User: What surface does this minibinder cover on its target, the competence protein CoiA from Paenibacillus?

Target sequence: MTNYAIDKVLGKKFNIEEWSKNCQNRSIGECPICDEDVFIKADKSPNRSTHFSHYPNSKCPTIKGNRRPFVDLAPSEIDEENAIQIKSYVIENLYAIYLKCNSLADGIKFNVFRDLIITFNQKNIWNYKGLTLKYIPYILLTCRDKFPKNESGFRKDDFYFVFEPNMRYGDDLWNKPHKVKQKIWKVLLSNGNFEEYEILDEWIIEPEWFKTTRDRIQDTIK

Starting binder: MSEAQKELAKVRKELEKLRKAIIKGYKENEGNEVAIAILNKAKQGMQVAMFALEFSEEIVKEEEQ

Predicted complex (target, then binder):
């Protein structure tokens, strides 16, 4: 079940209301995440509305049982020299990484952020050839299965993060940038609706108070 | 509770008040893009302060063990 579909004729993404205005004679669209066909389902139940629906046996990660952590994808090629360098860069830029994670997750606690880093480190994503800082915050967000609503004061729902399905290797995300959507999706657990975010290389300068936090996190992954 | 823990608890209460004020601000300013942009910055600052508080609380616990 999704809140958006791409109209194949117009090549644009629409929600249900926009679809009824612009695409009303078409009943099949494309999921922005998985590229599978989705159909318009008019629910006759008084408590359910018209929505986009995946066909049976869909592999879309908006269906929770289909979610696979990015960190379980194998690399196509490794680079141990880059691994040393990128680990150092991540430590030097932890504040900026935290801010991106925090913004996307509507608040991240210290212990949660620390645990994201620990999971990333244990899976040894560091040595995936071509890895840069750009992708680190987004990969970190996919290290956790669920961000509960009640963990932050600003979340409207439980959610999780996914990249597009069908990447063969984890490093396809940055080594094949023209073949991989450069996006991450926040998927609401209650209904499979999603928010789409561009993967961006924009950063904020670390304040003095964060230095101690950075040093402590560095010690946990040595 | 130690003195450090008491002071951190006071800071936590003030941050919770700020969170409530920001939530109210979002409700009162729906559709006002300038106000929402300002509130987004205030939200981030409050969340950063809460993160730093949580880290400080862990440090105080460790030192008092």
């Amino acid at each position: 079940m999704t809140n958006y579909a791409i109209d194949k004729v117009l090549g644009k993404k629409f929600n249900i209301e926009e679809w009824s205005k612009n695409c009303q004679n078409r009943s099949i669209g494309e999921c922005p995440i998985c590229d599978e066909d989705v159909f318009i389902k008019a629910d006759k139940s008084p408590n359910r509305s018209t929505h986009f629906s995946h066909y049976p046996n869909s592999k879309c990660p908006t269906i929770k049982g289909n979610r696979r952590p990015f960190v379980d994808l194998a690399p196509s090629e490794i680079d141990e020299e880059n691994a040393i360098q990128i680990k150092s860069y991540v430590i030097e830029n932890l504040y900026a990484i935290y801010l991106k994670c925090n913004s996307l997750a509507d608040g991240i606690k210290f212990n949660v952020f620390r645990d994201l880093i620990i999971t990333f480190n244990q899976k040894n994503i560091w040595n995936y050839k071509g890895l840069t800082l750009k992708y680190i915050p987004y990969i970190l967000l996919t290290c956790r299965d669920k961000f509960p609503k009640n963990e932050s004061g600003f979340r409207k729902d439980d959610f999780y993060f996914v990249f597009e399905p069908n990447m063969r290797y984890g490093d396809d995300l940055w080594n094949k940038p023209h073949k991989v959507k450069q996006k991450i999706w926040k998927v609401l657990l209650s209904n499979g609706n999603f928010e789409e975010y561009e993967i961006l290389d924009e950063w904020i300068i670390e304040p003095e108070w964060f230095k101690t936090t950075r040093d402590r996190i560095q010690d946990t992954i040595k | 509770m130690s003195e450090a823990q008491k002071e951190l608890a006071k800071v936590r209460k003030e941050l919770e008040k700020l969170r409530k004020a920001i939530i109210k601000g979002y409700k009162e300013n729906e559709g006002n893009e300038v106000a929402i942009a300002i509130l987004n910055k205030a939200k981030q600052g409050m969340q950063v302060a809460m993160f730093a508080l949580e880290f400080s609380e862990e440090i105080v616990k460790e030192e008092e063990q």

Reply: It covers a largely aromatic patch of target helices, including Y98, F110, F113, W209 and F210, bordered by R114 and R216, along with loops carrying D106, K109 and F154. The binder's second helix makes most of the contacts, while its first reaches target F154. All structures here are modeled, so every effect on binding is a prediction.

User: Round one combines I22F and Q47R. Binder I22 rests on target F154, while Q47 touches F154 and hydrogen-bonds to N102 and the backbones of Y98 and D106. Is the pair predicted to bind better?

Reply: No, it is predicted to bind worse, and no reliable pose emerges. Arginine may be too long to reproduce glutamine's hydrogen bonds, but the bulkier F22 could also be responsible.

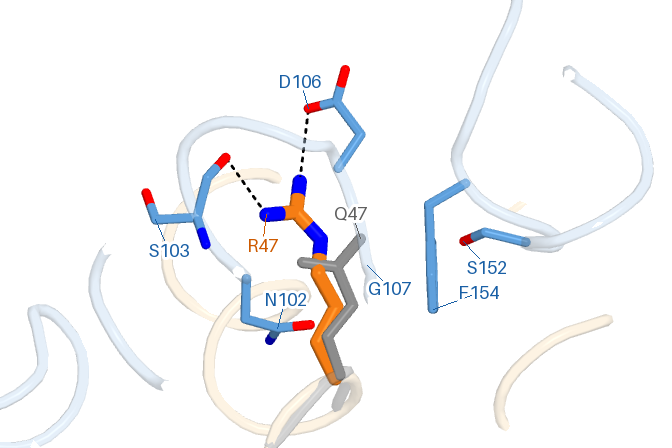
Q47R near target N102, D106 and F154, with the old side chain gray, the new one orange and target residues blue. Dashes in these pictures mark polar contacts in a single prediction; the discussion ignores those that don't recur across predictions.

User: Binder K43 forms a salt bridge with target D106 and lies against F154. Is K43I worth synthesizing, if predicted affinity is my guide?

Reply: No, it is predicted to bind worse. Its placement on the target is uncertain. Isoleucine cannot pair with aspartate, so the lost salt bridge is a likely cause.

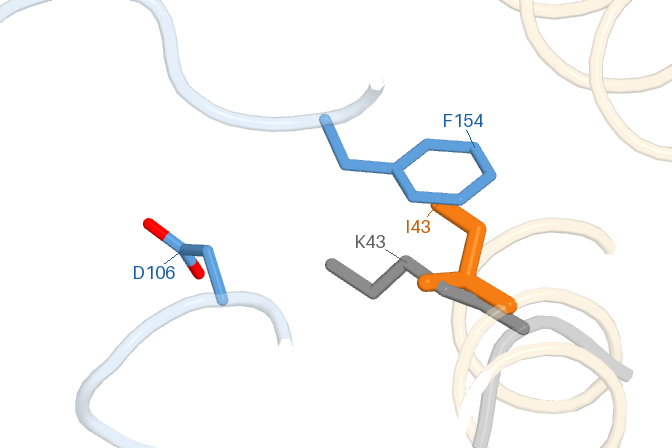
K43I beside target D106 and F154.

User: R19M changes a first-helix arginine that leans on target F154. Is predicted binding up, down or flat?

Reply: Flat, in the prediction. M19 still meets F154, and binder I23 gains contact with target G153. Arginine's hydrocarbon stem may be what serves here, and methionine offers something similar.

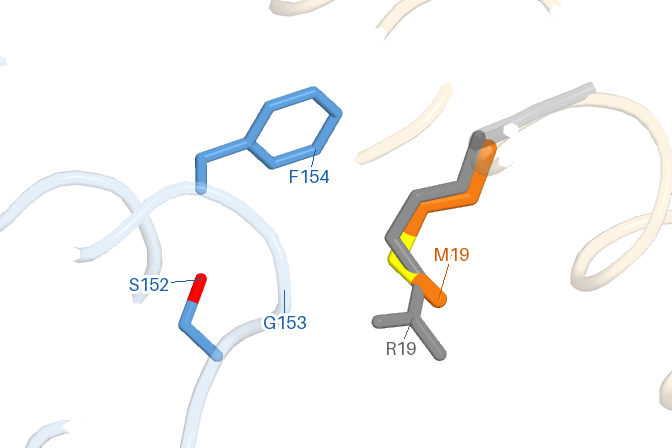
R19M with target S152, G153 and F154.

User: Binder F51 nestles among target Y98, K109, F110, F113, F210 and T213. Would you expect F51Q to destabilise the complex?

Reply: Yes, the complex is expected to be much less stable. The model cannot settle on a pose. A polar amide is presumably a poor substitute for a broad, nonpolar ring in this aromatic pocket.

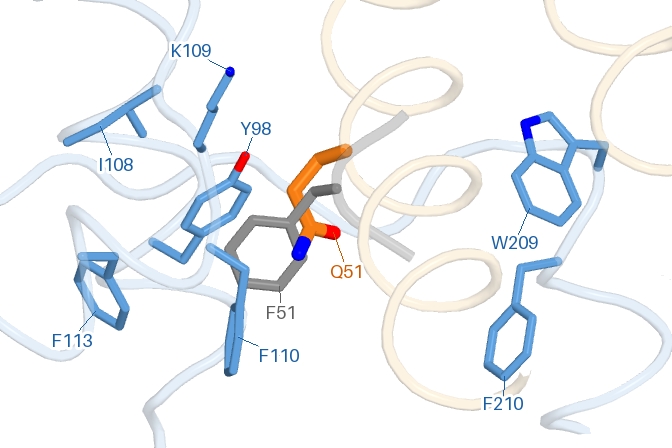
F51Q amid target Y98, K109, F110, F113 and F210.

User: Binder M46 also touches target F154. Would M46G make the binder better?

Reply: Probably not; predicted binding looks unchanged. G46 has no lasting contact with the target, which suggests that methionine contributes little there.

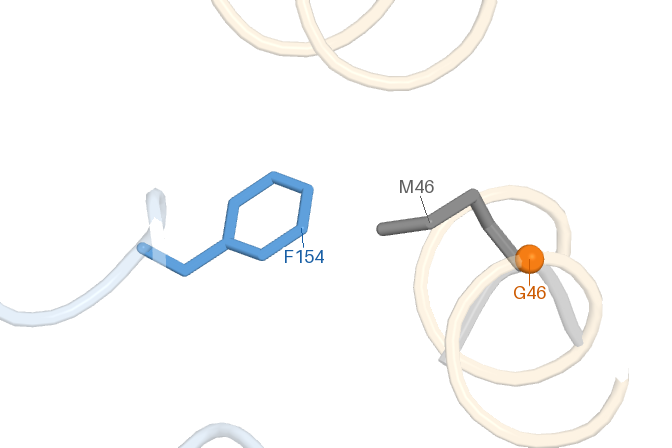
M46G next to target F154.

User: The next round pairs R19Y with I59E. Binder R19 contacts target F154, and I59 lies against R216. Is this expected to bind better?

Reply: No, the prediction is worse, with no dependable pose. Tyrosine might crowd the F154 loop, or glutamate might give up useful nonpolar contact with the stem of R216. The two effects cannot be separated.

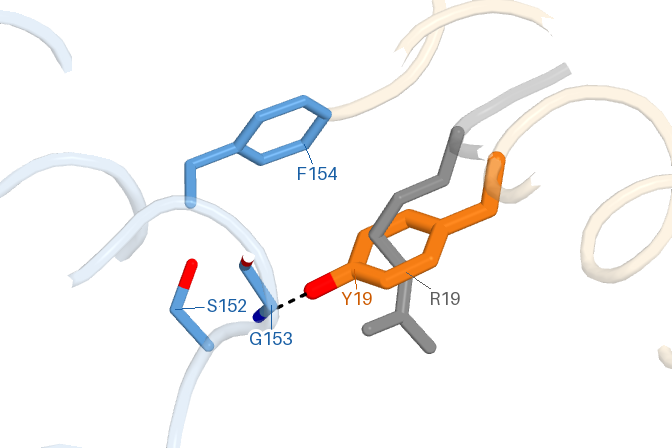
R19Y by target S152, G153 and F154.

User: Binder F55 spans target F110, T212, T213 and R216. Is F55Y worth making?

Reply: Probably not; modeled binding stays about the same. Y55 retains only the F110 contact, so the others seem dispensable.

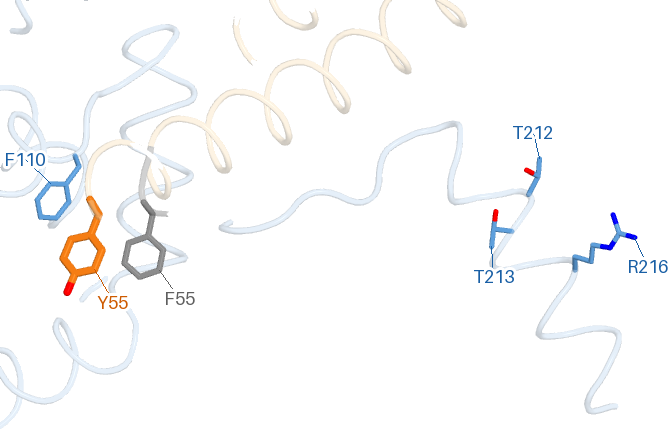
F55Y with target F110, T212, T213 and R216.

User: F51P replaces the binder ring seated among target Y98, F110, F113 and their neighbors. Up, down or flat?

Reply: Sharply down in the prediction, and the binder has no convincing placement. Proline cannot fill the ring's space, and because it lacks a backbone NH, it may also distort the second helix.

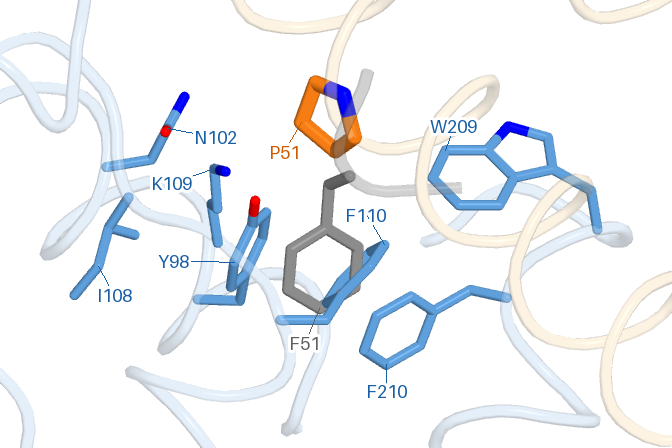
F51P near target Y98, K109, F110 and F210.

User: Now take I23N with E58N. Binder I23 touches target F154, while E58 rests on F110 and forms a salt bridge with R114. Would you expect these to destabilise the complex?

Reply: No, predicted stability stays about the same. N23 keeps the F154 contact and hydrogen-bonds to the backbone of target G153. N58 trades its old partners for a hydrogen bond to target N111. The new bonds may offset the lost salt bridge, or neither site may matter much.

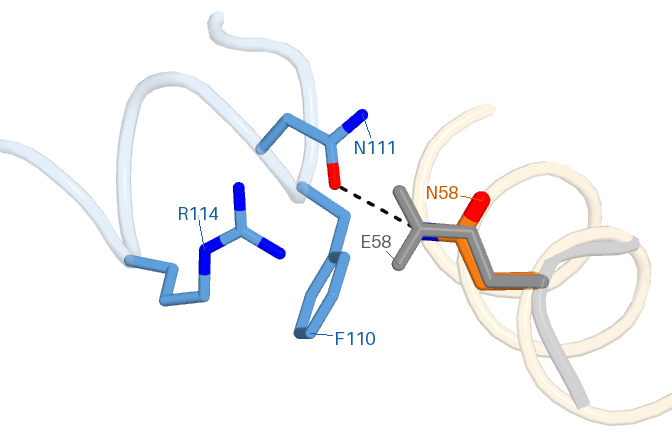
E58N beside target F110, N111 and R114.

User: Would I23G, which removes that isoleucine from against target F154, improve the binder?

Reply: Probably not; binding looks unchanged in the model. G23 only grazes F154. With both asparagine and glycine tolerated, this position appears peripheral. None of the mutations up to here is kept.

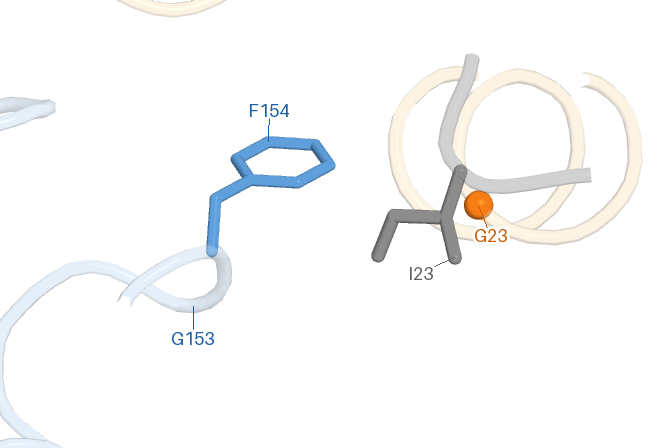
I23G with target G153 and F154.

User: M46Q puts an amide in place of the binder methionine that contacts target F154. Is it predicted to bind better?

Reply: Yes, it is predicted to bind better, and it becomes the best design so far. Q46 lies against F154 just as methionine does, so the contacts do not explain the gain. A polar, helix-friendly residue may simply suit this edge of the interface.

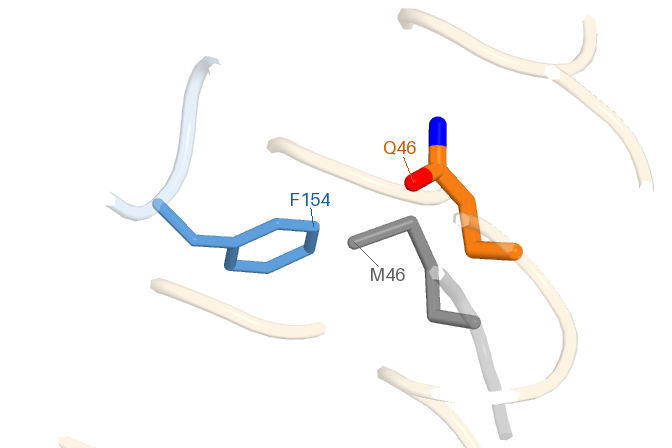
M46Q alongside target F154.

User: On that design, binder F51 touches target Y98, K109, F110 and F113, and F55 touches F110. Is F51L plus F55L worth synthesizing?

Reply: No, it is expected to bind far worse, and no trustworthy pose is found. Leucine is nonpolar, but smaller than phenylalanine and not flat. The earlier rounds make position 51 the likelier culprit, though this pair alone cannot show that.

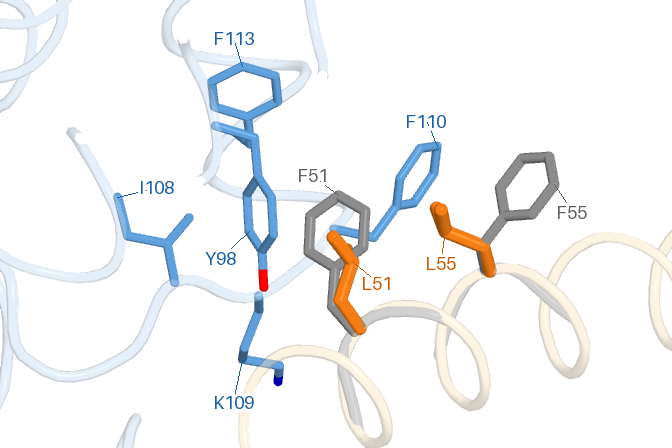
F51L and F55L near target Y98, F110 and F113, with the variant laid onto the earlier design's pose.

User: Binder N40, in the second helix, has no consistent target contact. Up, down or flat after N40D?

Reply: Flat, by prediction. D40 does not engage the target either, so its added charge seems to have nothing to pair with.

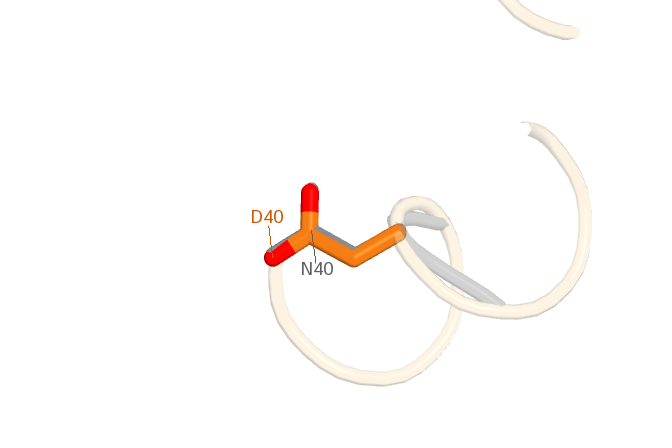
N40D, with the old binder laid onto the new pose and no target residue close enough to draw.

User: Here Q44E comes with F55A. Binder Q44 just brushes target L99, and F55 rests on F110. Would you expect the pair to destabilise the complex?

Reply: No, the complex is predicted to be more stable, and both mutations join M46Q in the best design so far. E44 makes no persistent contact, A55 still reaches F110, and binder I59 regains contact with target R216. A smaller residue at 55 may let the helix settle closer, but neither mutation can be credited alone.

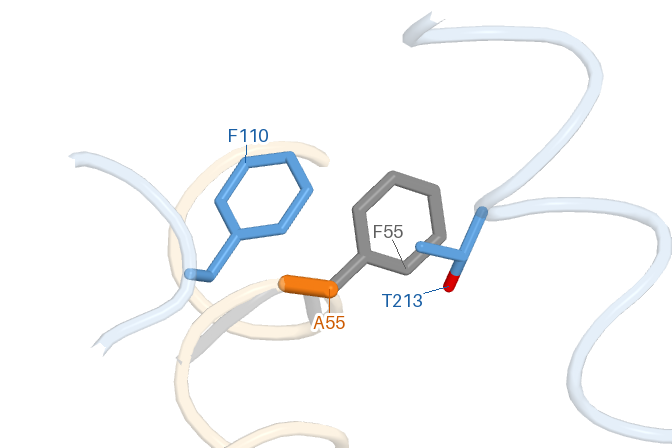
F55A by target F110 and T213, with the old binder laid onto the new pose.

User: Binder E54 lies along target K109 and hydrogen-bonds to the backbone of F110. Would E54F make the binder better?

Reply: Probably not; predicted binding looks far worse. F54 still contacts K109, but the hydrogen bond is gone. A carboxylate can accept a bond from a backbone NH and complement a nearby lysine, so the ring probably leaves a polar site unsatisfied.

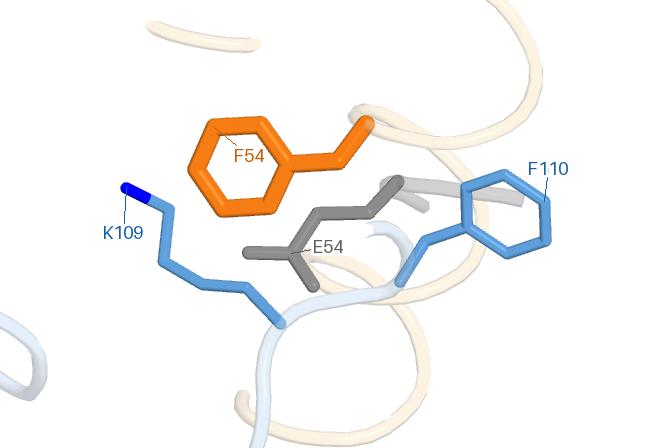
E54F against target K109 and F110.

User: Binder A52 sits against target W209. Does predicted binding improve with A52M?

Reply: Yes, it is far better in the prediction, making this the best design so far. M52 reaches W209, F210 and T213, while binder Q46 loses contact with F154 and F51 with T213. The long, flexible side chain likely fills hydrophobic space that alanine leaves empty.

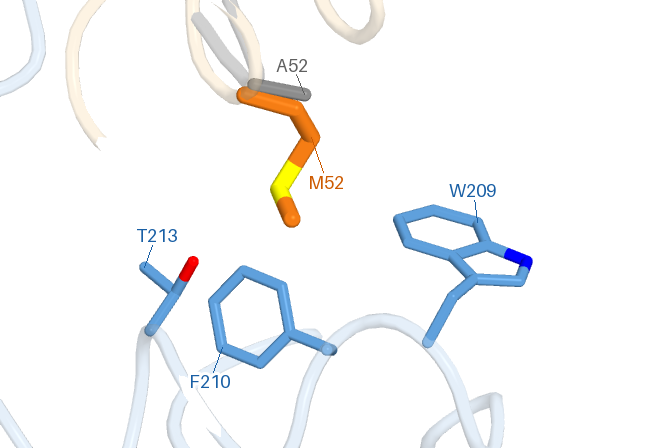
M52 replacing A52 near target W209, F210 and T213.

User: Binder F51 now contacts target Y98, K109, F110, F113 and F210. Is F51L by itself worth making?

Reply: No, its computed binding is much worse. L51 keeps only Y98, and binder V48 loses its own contact with that tyrosine. Hydrophobicity alone seems insufficient: the pocket appears to need the ring's size and shape.

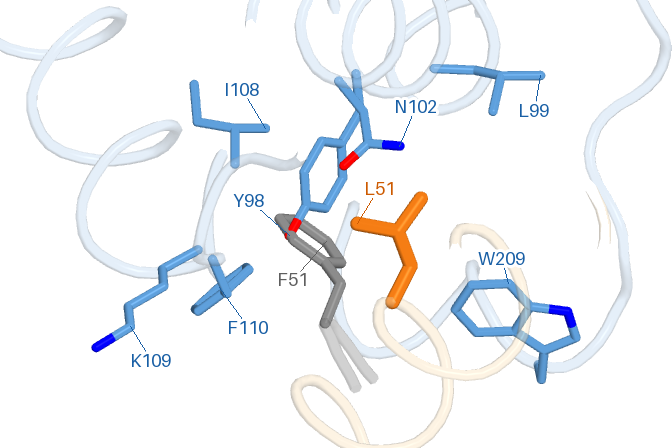
F51L among target Y98, K109, F110 and W209.

User: In the best design so far, binder E44 rests on target L99. Up, down or flat with E44T?

Reply: Predicted flat, so E44 stays. T44 makes only glancing contact with L99, suggesting that neither glutamate's length nor its charge is essential.

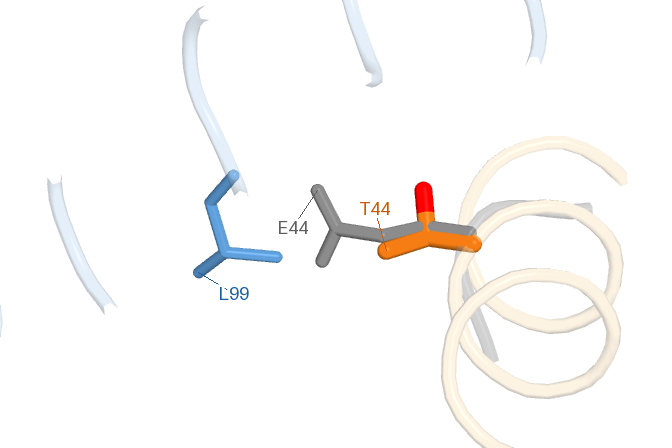
E44T next to target L99.

User: Which design comes out best overall?

Reply: The one carrying Q44E, M46Q, F55A and A52M. It is predicted to bind far better than the start, and its interface is modeled with confidence.

Final binder: MSEAQKELAKVRKELEKLRKAIIKGYKENEGNEVAIAILNKAKEGQQVAMFMLEASEEIVKEEEQ

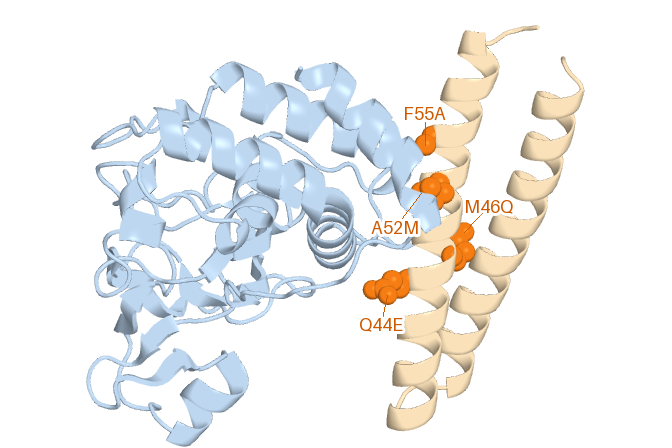
The final complex, with the target pale blue, the binder pale orange and side chains that differ from the start as orange spheres.

User: So what does this target want from a binder?

Reply: The predictions favor a hydrophobic center on the binder's second helix: phenylalanine at 51, in the pocket of target Y98, F110, F113 and F210, and methionine at 52, reaching W209, F210 and T213. Around it, they favor matched polar partners, with binder E54 bonding to the F110 backbone and K43 pairing with D106. Binder Q47, which hydrogen-bonds to target N102, also looks worth keeping, though it changes only as part of a pair.

The edges appear more forgiving. Glutamine is favored at binder position 46, alanine suffices at 55, and positions 23, 40 and 44 accept the substitutions tried. Binder E58 and E62 meet the target's bordering arginines, although the salt bridge from 58 may be replaceable.

The predictions argue against glutamine, proline or leucine at 51, against the combinations I22F with Q47R and R19Y with I59E, and against trading the charged side chains at 43 and 54 for nonpolar ones.